The binder covers a patch of hydroxyisourate hydrolase made of several strands and their neighboring loops, with a hydrophobic center and polar groups around the edge. It is a helical minibinder of 75 residues. All structures and effects on binding described here are computational predictions, not measurements.

Target sequence: MASPTKAPITCHILDTTVGAPARNVRVRLQLTSDNTTTTSAPQPSNAAAANKHPSGLPIVFESSTDDDGRVRTWLPYSSPDTPGEVPVYSLEDVLGDIKGPSRWTLRFDTGDYFAAQGKETFFPEVTVVFEVREGQHYHVPLLLAPFSYSTYRGS

Starting binder: SSREERLRFLIRLLLRADDAQMVRLILERADPSSYPEIREAIEEAGREGDPERMREIASWADEAVAELARERRAQ

In silico complex, binder last:
Amino acid sequence: MASPTKAPITCHILDTTVGAPARNVRVRLQLTSDNTTTTSAPQPSNAAAANKHPSGLPIVFESSTDDDGRVRTWLPYSSPDTPGEVPVYSLEDVLGDIKGPSRWTLRFDTGDYFAAQGKETFFPEVTVVFEVREGQHYHVPLLLAPFSYSTYRGS
Amino acid sequence: SSREERLRFLIRLLLRADDAQMVRLILERADPSSYPEIREAIEEAGREGDPERMREIASWADEAVAELARERRAQ
């Protein structure tokens, strides 16, 4: 069997207050800008590079953490505000269509995670904005507590 | 005790660490006076389970402790 293909962007969330993986954390990943909007030639490098799918909807992916606290795969986000529309693009396809650096935003639903445990948190969500370059893999760990967090580009 | 429970939590985090940076971030949360106990717990885990993995974590921990000590001296 061929080895499974790694997603180009992965996450690992550890709950530092209990020393355990943070399971069932919903996560969204959105293309928020690319470099073409910062130059004197403001044309998209492709349809995806205009921050939107050709249908006019934002390019957003969703996932949740597994029992080990990891996000390993992404599905296109299907907005409840646009019933009947199911995006058919993959993260790999979108990244492959972008030339040059692009800016992406992860949103972790940390408020819901702590609320399910009856805990207060300062963070209704944690947002991480980072730059993606062609041909690279990105691992984004999150060391999470109700009133603090740490993140960095992991391996 | 609260101290023992916190140490147990730190060890569980270390056993799940992805890389040296995660180990460093975990150790920044610990009282430096606990580092010898943490180091011993890593070695004990290696004798009971996966020694290659635990040697890797121990190596990252030793590097992190040295790095944090250098940063404190530079203050």

The binder's first helix lies along the target from Leu14 to Pro21. The loop that follows reaches the target's His12, Arg70, His139 and C-terminal tail, and the second helix covers target Pro141, Leu143 and Tyr152. Each step edits the parent sequence, meaning the best design so far, and is compared with it.

## Step 1: M22Y

M22Y ranks far lower than the parent sequence. From the second helix, the binder's Met22 rests against target Leu14, Pro141 and Leu143 and makes a backbone hydrogen bond with Tyr152. The tyrosine variant cannot be placed reliably, perhaps because a rigid ring fits poorly where a flexible chain lay.

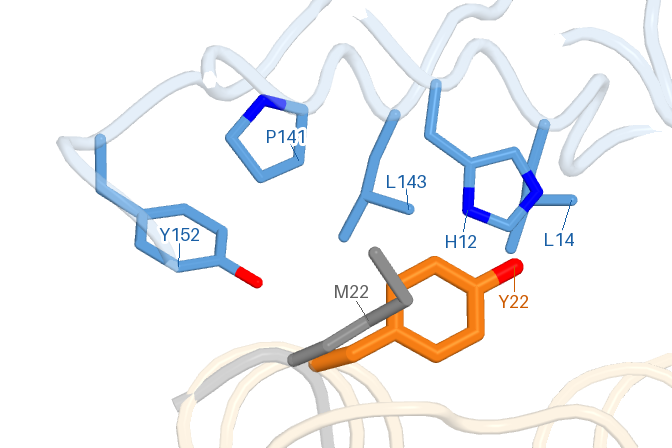
M22Y overlaid on the parent pose, with the old side chain gray, the new one orange, and target Leu14, Pro141, Leu143 and Tyr152 blue. Only one of the repeated predictions is pictured each time, with dashes for its possible hydrogen bonds; a bond that most other predictions lack is treated as absent in the text.

## Step 2: D19L

D19L is predicted to be strongly deleterious. Asp19, in the binder's loop, hydrogen bonds to target Tyr152 and the backbone of Ser155. A leucine side chain cannot make these bonds, which may be why no dependable binding mode emerges.

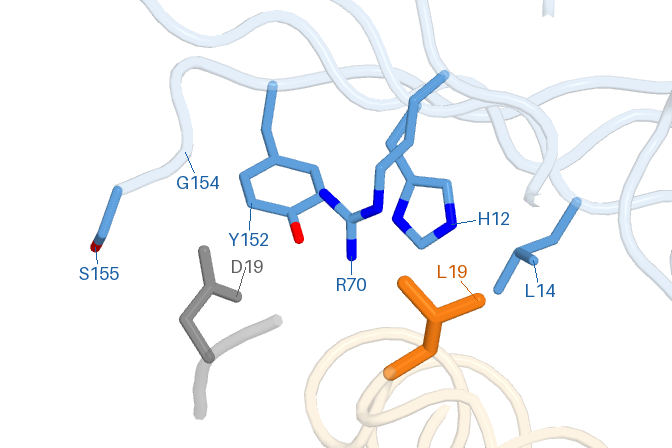
D19L overlaid on the parent pose, near target Tyr152, Gly154 and Ser155.

## Step 3: R12Q/D19E

Together, R12Q/D19E underperform in silico. In the parent sequence, Arg12 on the first helix hydrogen bonds to the backbone of target Val18 and Gly19. Glutamine shortens that reach, while glutamate extends the loop's acidic side chain. The variant's placement is uncertain, and this step cannot separate the edits.

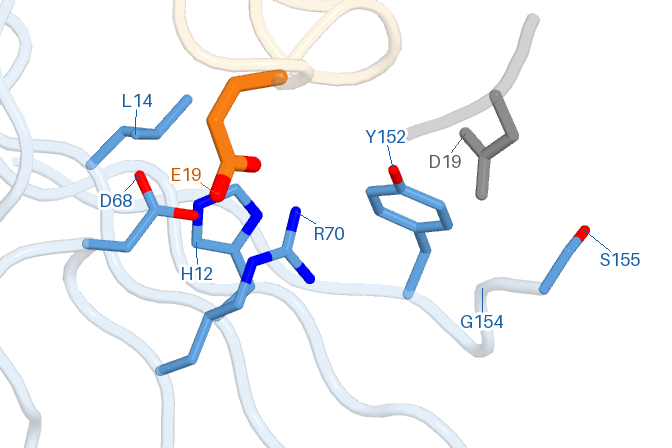
D19E from the double edit, overlaid on the parent pose near target Arg70, Tyr152 and Ser155.

## Step 4: M22I

M22I is computed to be highly unfavorable. Isoleucine is still hydrophobic, but it is shorter and branches next to the backbone, so it may not follow methionine's path to target Pro141 and Leu143. The modelled complex is too uncertain to confirm this.

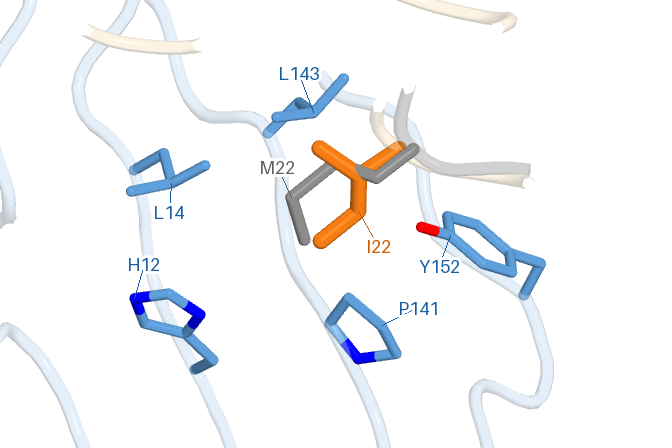
M22I beside target Leu14, Pro141 and Leu143.

## Step 5: D18N

With D18N, the design ranks much lower. The binder's loop residue Asp18 forms a salt bridge with target Arg70 and hydrogen bonds to His12 and His139. Asparagine has nearly the same shape yet yields no trustworthy pose, suggesting that this site needs the carboxylate's charge and hydrogen bond acceptors.

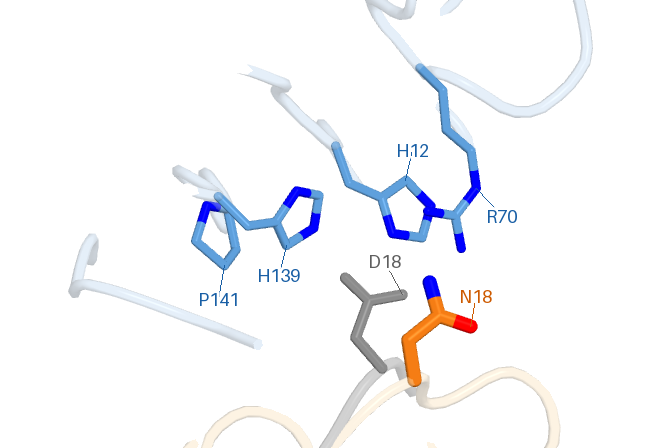
D18N overlaid on the parent pose, near target His12, Arg70 and His139.

## Step 6: I11L

I11L is predicted to be neutral and is not kept. Neither side chain makes a lasting target contact from this spot on the first helix. The binder's Phe9 gains a contact with target Thr16, to no apparent benefit.

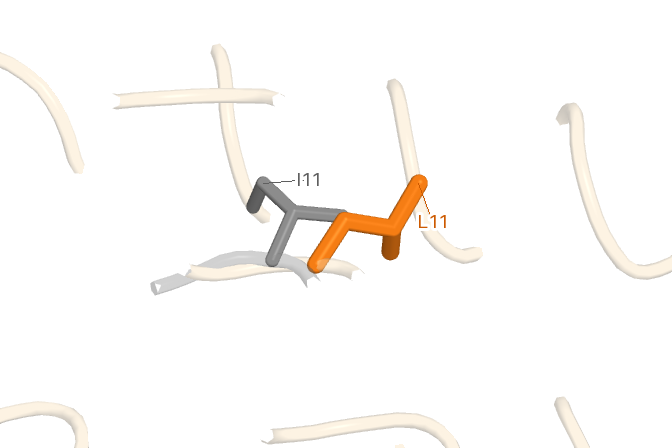
I11L, with no target residue close enough to show.

## Step 7: D18Q

D18Q underperforms by a wide margin in silico, leaving the binder without a well-defined position. Like asparagine, glutamine removes the charge facing target Arg70, and it also adds length. Both results point to a need for the acid.

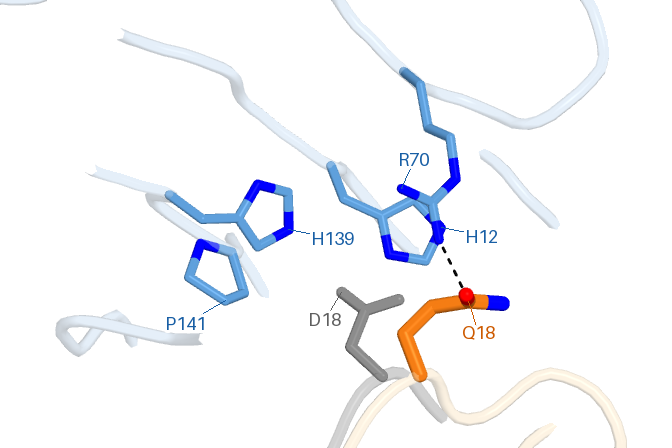
D18Q beside target His12, Arg70 and His139.

## Step 8: A61V

A61V ranks far higher and becomes the new parent sequence. The position lies on the binder's fourth helix, where neither alanine nor valine consistently touches the target, so contacts do not explain the gain. The larger side chain might improve packing within the binder, but that is conjecture.

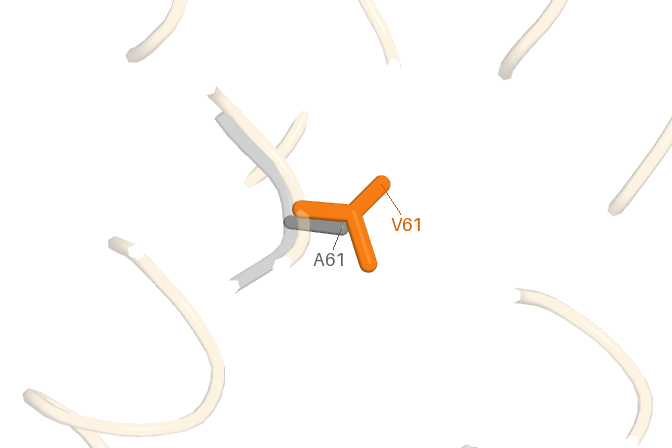
A61V, with no target residue near enough to draw.

## Step 9: L13I

L13I is computed to be very unfavorable. Leu13, on the binder's first helix, nestles against target Leu14, Thr16 and Gly19. Isoleucine loses the Leu14 contact and the binder shifts, probably because moving the branch toward the backbone spoils a close fit.

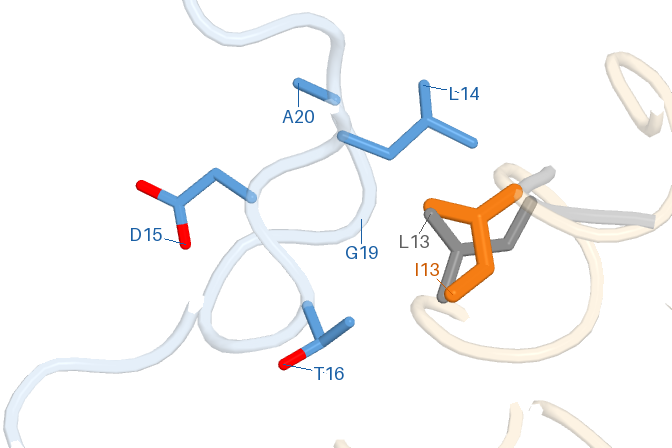
L13I beside target Leu14, Thr16 and Gly19.

## Step 10: F9Y

F9Y ranks about level with the parent sequence, which stays. The binder's Phe9, on the first helix, lies over target Thr17, Val18 and Gly19. Tyrosine gives up Thr17 but keeps the rest, and its hydroxyl gains no evident partner.

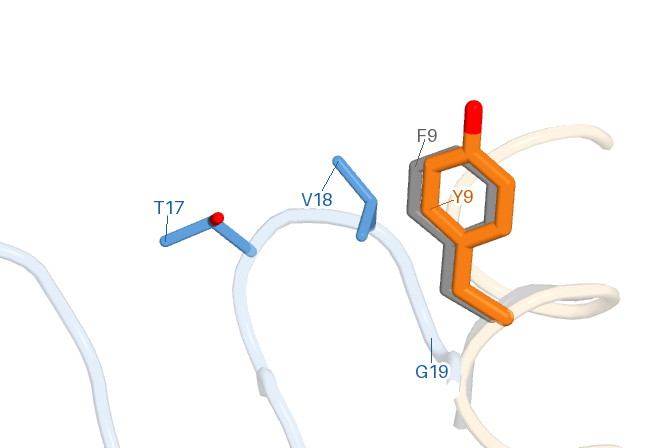
F9Y beside target Thr17, Val18 and Gly19.

## Step 11: I11K/M22F

The pair I11K/M22F is predicted to be severely deleterious, and no reliable complex results. Phenylalanine may crowd the space by target Pro141 and Leu143, as suspected for tyrosine. However, replacing the binder's Ile11 with a charged residue could also disturb its fold, so neither edit can be singled out.

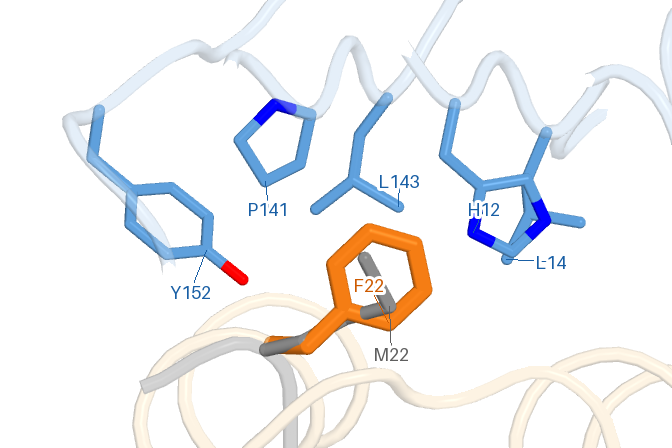
M22F from the double edit, beside target Leu14, Pro141 and Leu143.

## Step 12: F9W

F9W makes little difference to the ranking and is not carried forward. Tryptophan covers target Thr17, Val18 and Gly19 just as phenylalanine does. This part of the surface seems to accept a larger ring without rewarding it.

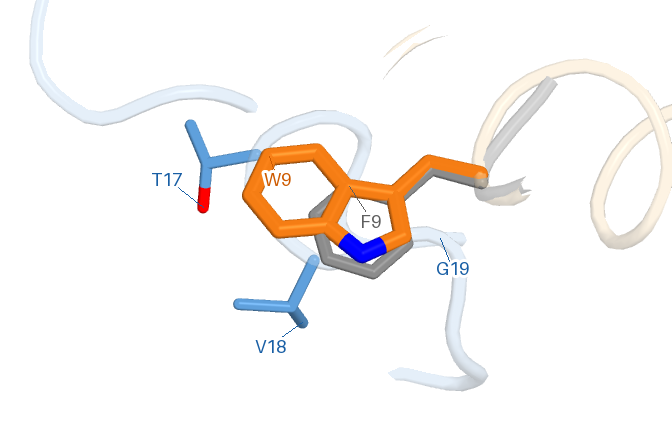
F9W beside target Thr17, Val18 and Gly19.

## Step 13: D19E

On its own, D19E ranks far lower, and the binder's placement becomes doubtful. The charge is unchanged, so geometry is the likely problem: an extra methylene could carry the carboxylate past its hydrogen bonding position at target Tyr152 and Ser155.

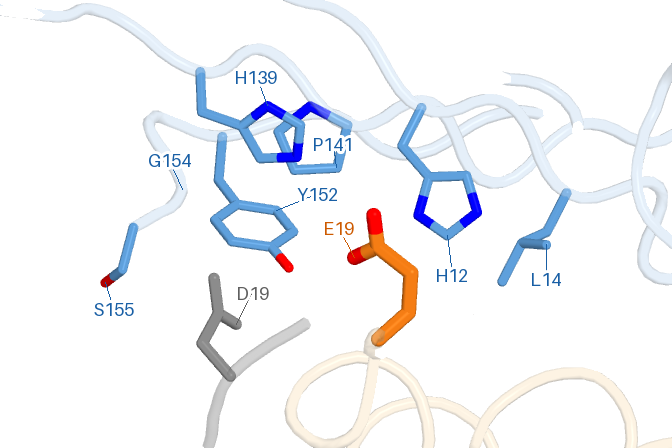
D19E overlaid on the parent pose, near target Tyr152, Gly154 and Ser155.

## Step 14: M22L

M22L underperforms heavily in silico and gives no convincing pose. Leucine is close to methionine in size and hydrophobicity, but it is forked. Taken with the other replacements, this suggests that the surface around target Pro141 and Leu143 prefers a slim, unbranched chain.

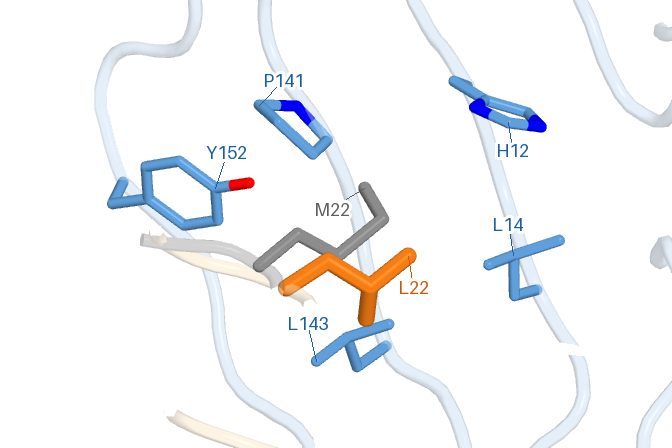
M22L overlaid on the parent pose, near target Leu14, Pro141 and Leu143.

## Step 15: R16Y

R16Y is predicted to be beneficial and joins A61V in the parent sequence. Arg16, on the binder's first helix, began with a salt bridge to target Asp68, but in the A61V design it only leans on target Leu14 and Pro21. Tyrosine keeps those contacts, and its flat ring plausibly suits such nonpolar partners better than a charged chain does.

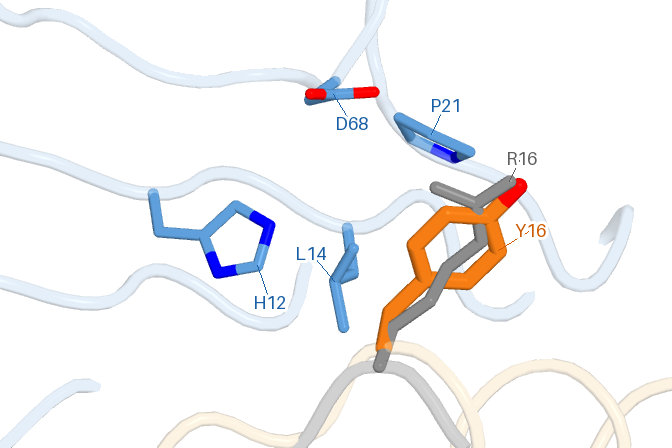
R16Y beside target Leu14, Pro21 and Asp68.

## Step 16: L13M

L13M ranks lower. Methionine touches target Leu14, Thr16 and Gly19 as leucine does, so the contacts alone give no explanation. A more flexible chain may cost more to hold in place.

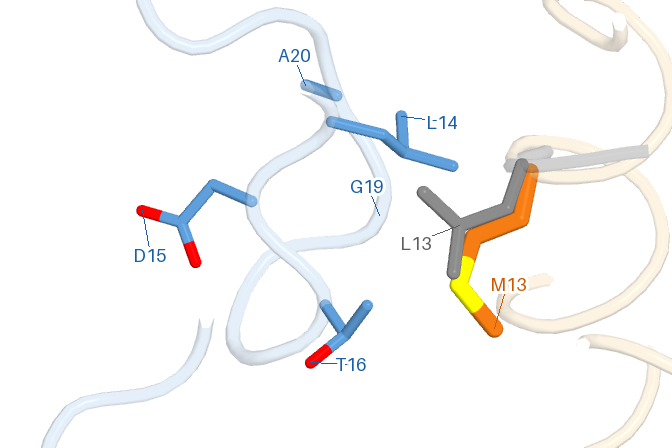
L13M beside target Leu14, Thr16 and Gly19.

## Step 17: L13W

L13W is computed to be strongly unfavorable. Tryptophan retains leucine's partners and also reaches target Leu143, but its bulk may strain the surrounding fit. Touching more of the target does not guarantee better predicted binding.

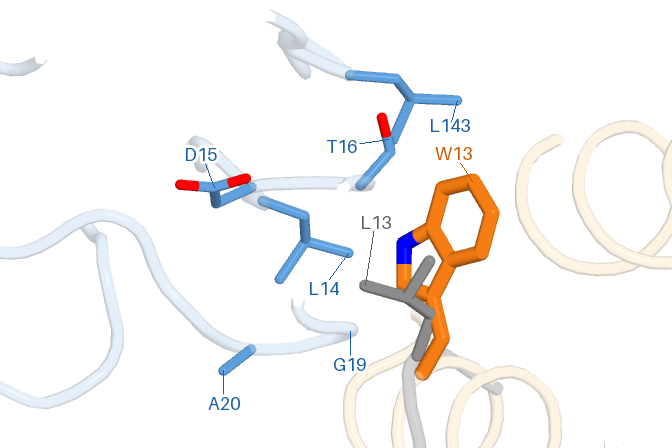
L13W beside target Leu14, Thr16, Gly19 and Leu143.

## Step 18: F9I/R29K

F9I/R29K outperforms the parent sequence in silico, and both edits are kept. The binder's Ile9 holds on to target Thr17 and Val18 but leaves Gly19. On the second helix, Arg29 lay against target Thr16 and Leu143, whereas Lys29 only grazes Ser150. Elsewhere, binder Arg12 now settles against target Gly19, and binder Met22 against target Tyr152. The smaller side chains may let their neighbors seat more closely, though neither edit can be credited alone.

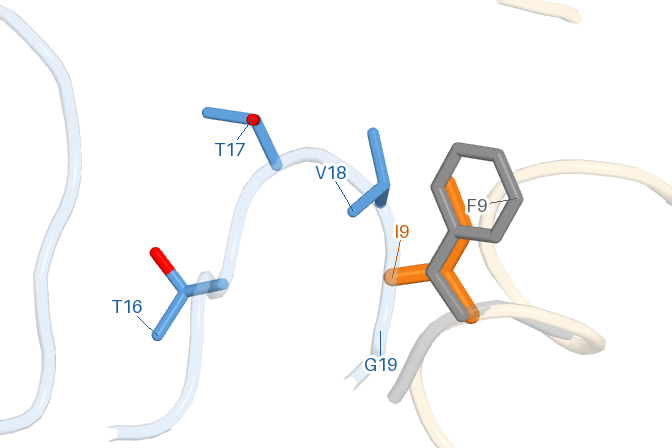
F9I from the double edit, beside target Thr17, Val18 and Gly19.

## What this target wants

The best design carries F9I/R16Y/R29K/A61V and ranks far higher than the starting binder.

Final binder: SSREERLRILIRLLLYADDAQMVRLILEKADPSSYPEIREAIEEAGREGDPERMREIASWVDEAVAELARERRAQ

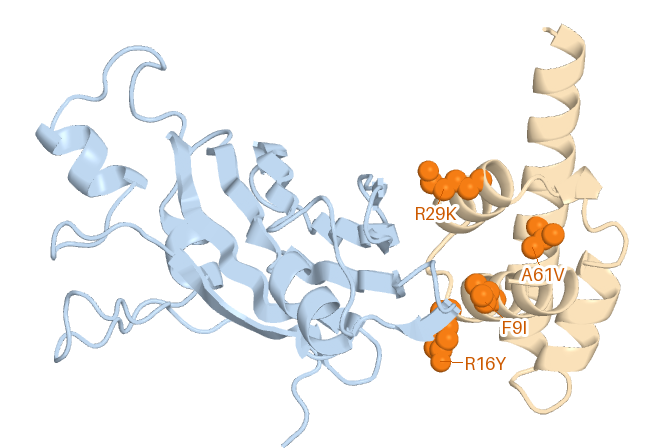
The final complex, with the target pale blue, the binder pale orange and the side chains that differ from the start as orange spheres.

The predictions favor short, acidic side chains in the binder's loop: Asp18 for target His12, Arg70 and His139, and Asp19 for target Tyr152 and Ser155. At the hydrophobic center, they favor particular shapes, with binder Leu13 against target Leu14, Thr16 and Gly19, and an unbranched Met22 against target Pro141, Leu143 and Tyr152. The binder's Arg12, Gln21, Leu25 and Ile26 complete the interface, though none is tested on its own.

There is more freedom around this center. Tyrosine is preferred to arginine at binder position 16, and position 9 accepts various aromatic rings, or isoleucine when paired with Lys29. Valine is favored at binder position 61 despite making no steady target contact. The binder edits to avoid, by these predictions, are neutralizing Asp18, lengthening Asp19 or making it nonpolar, reshaping Leu13, and putting a branch or ring in place of Met22.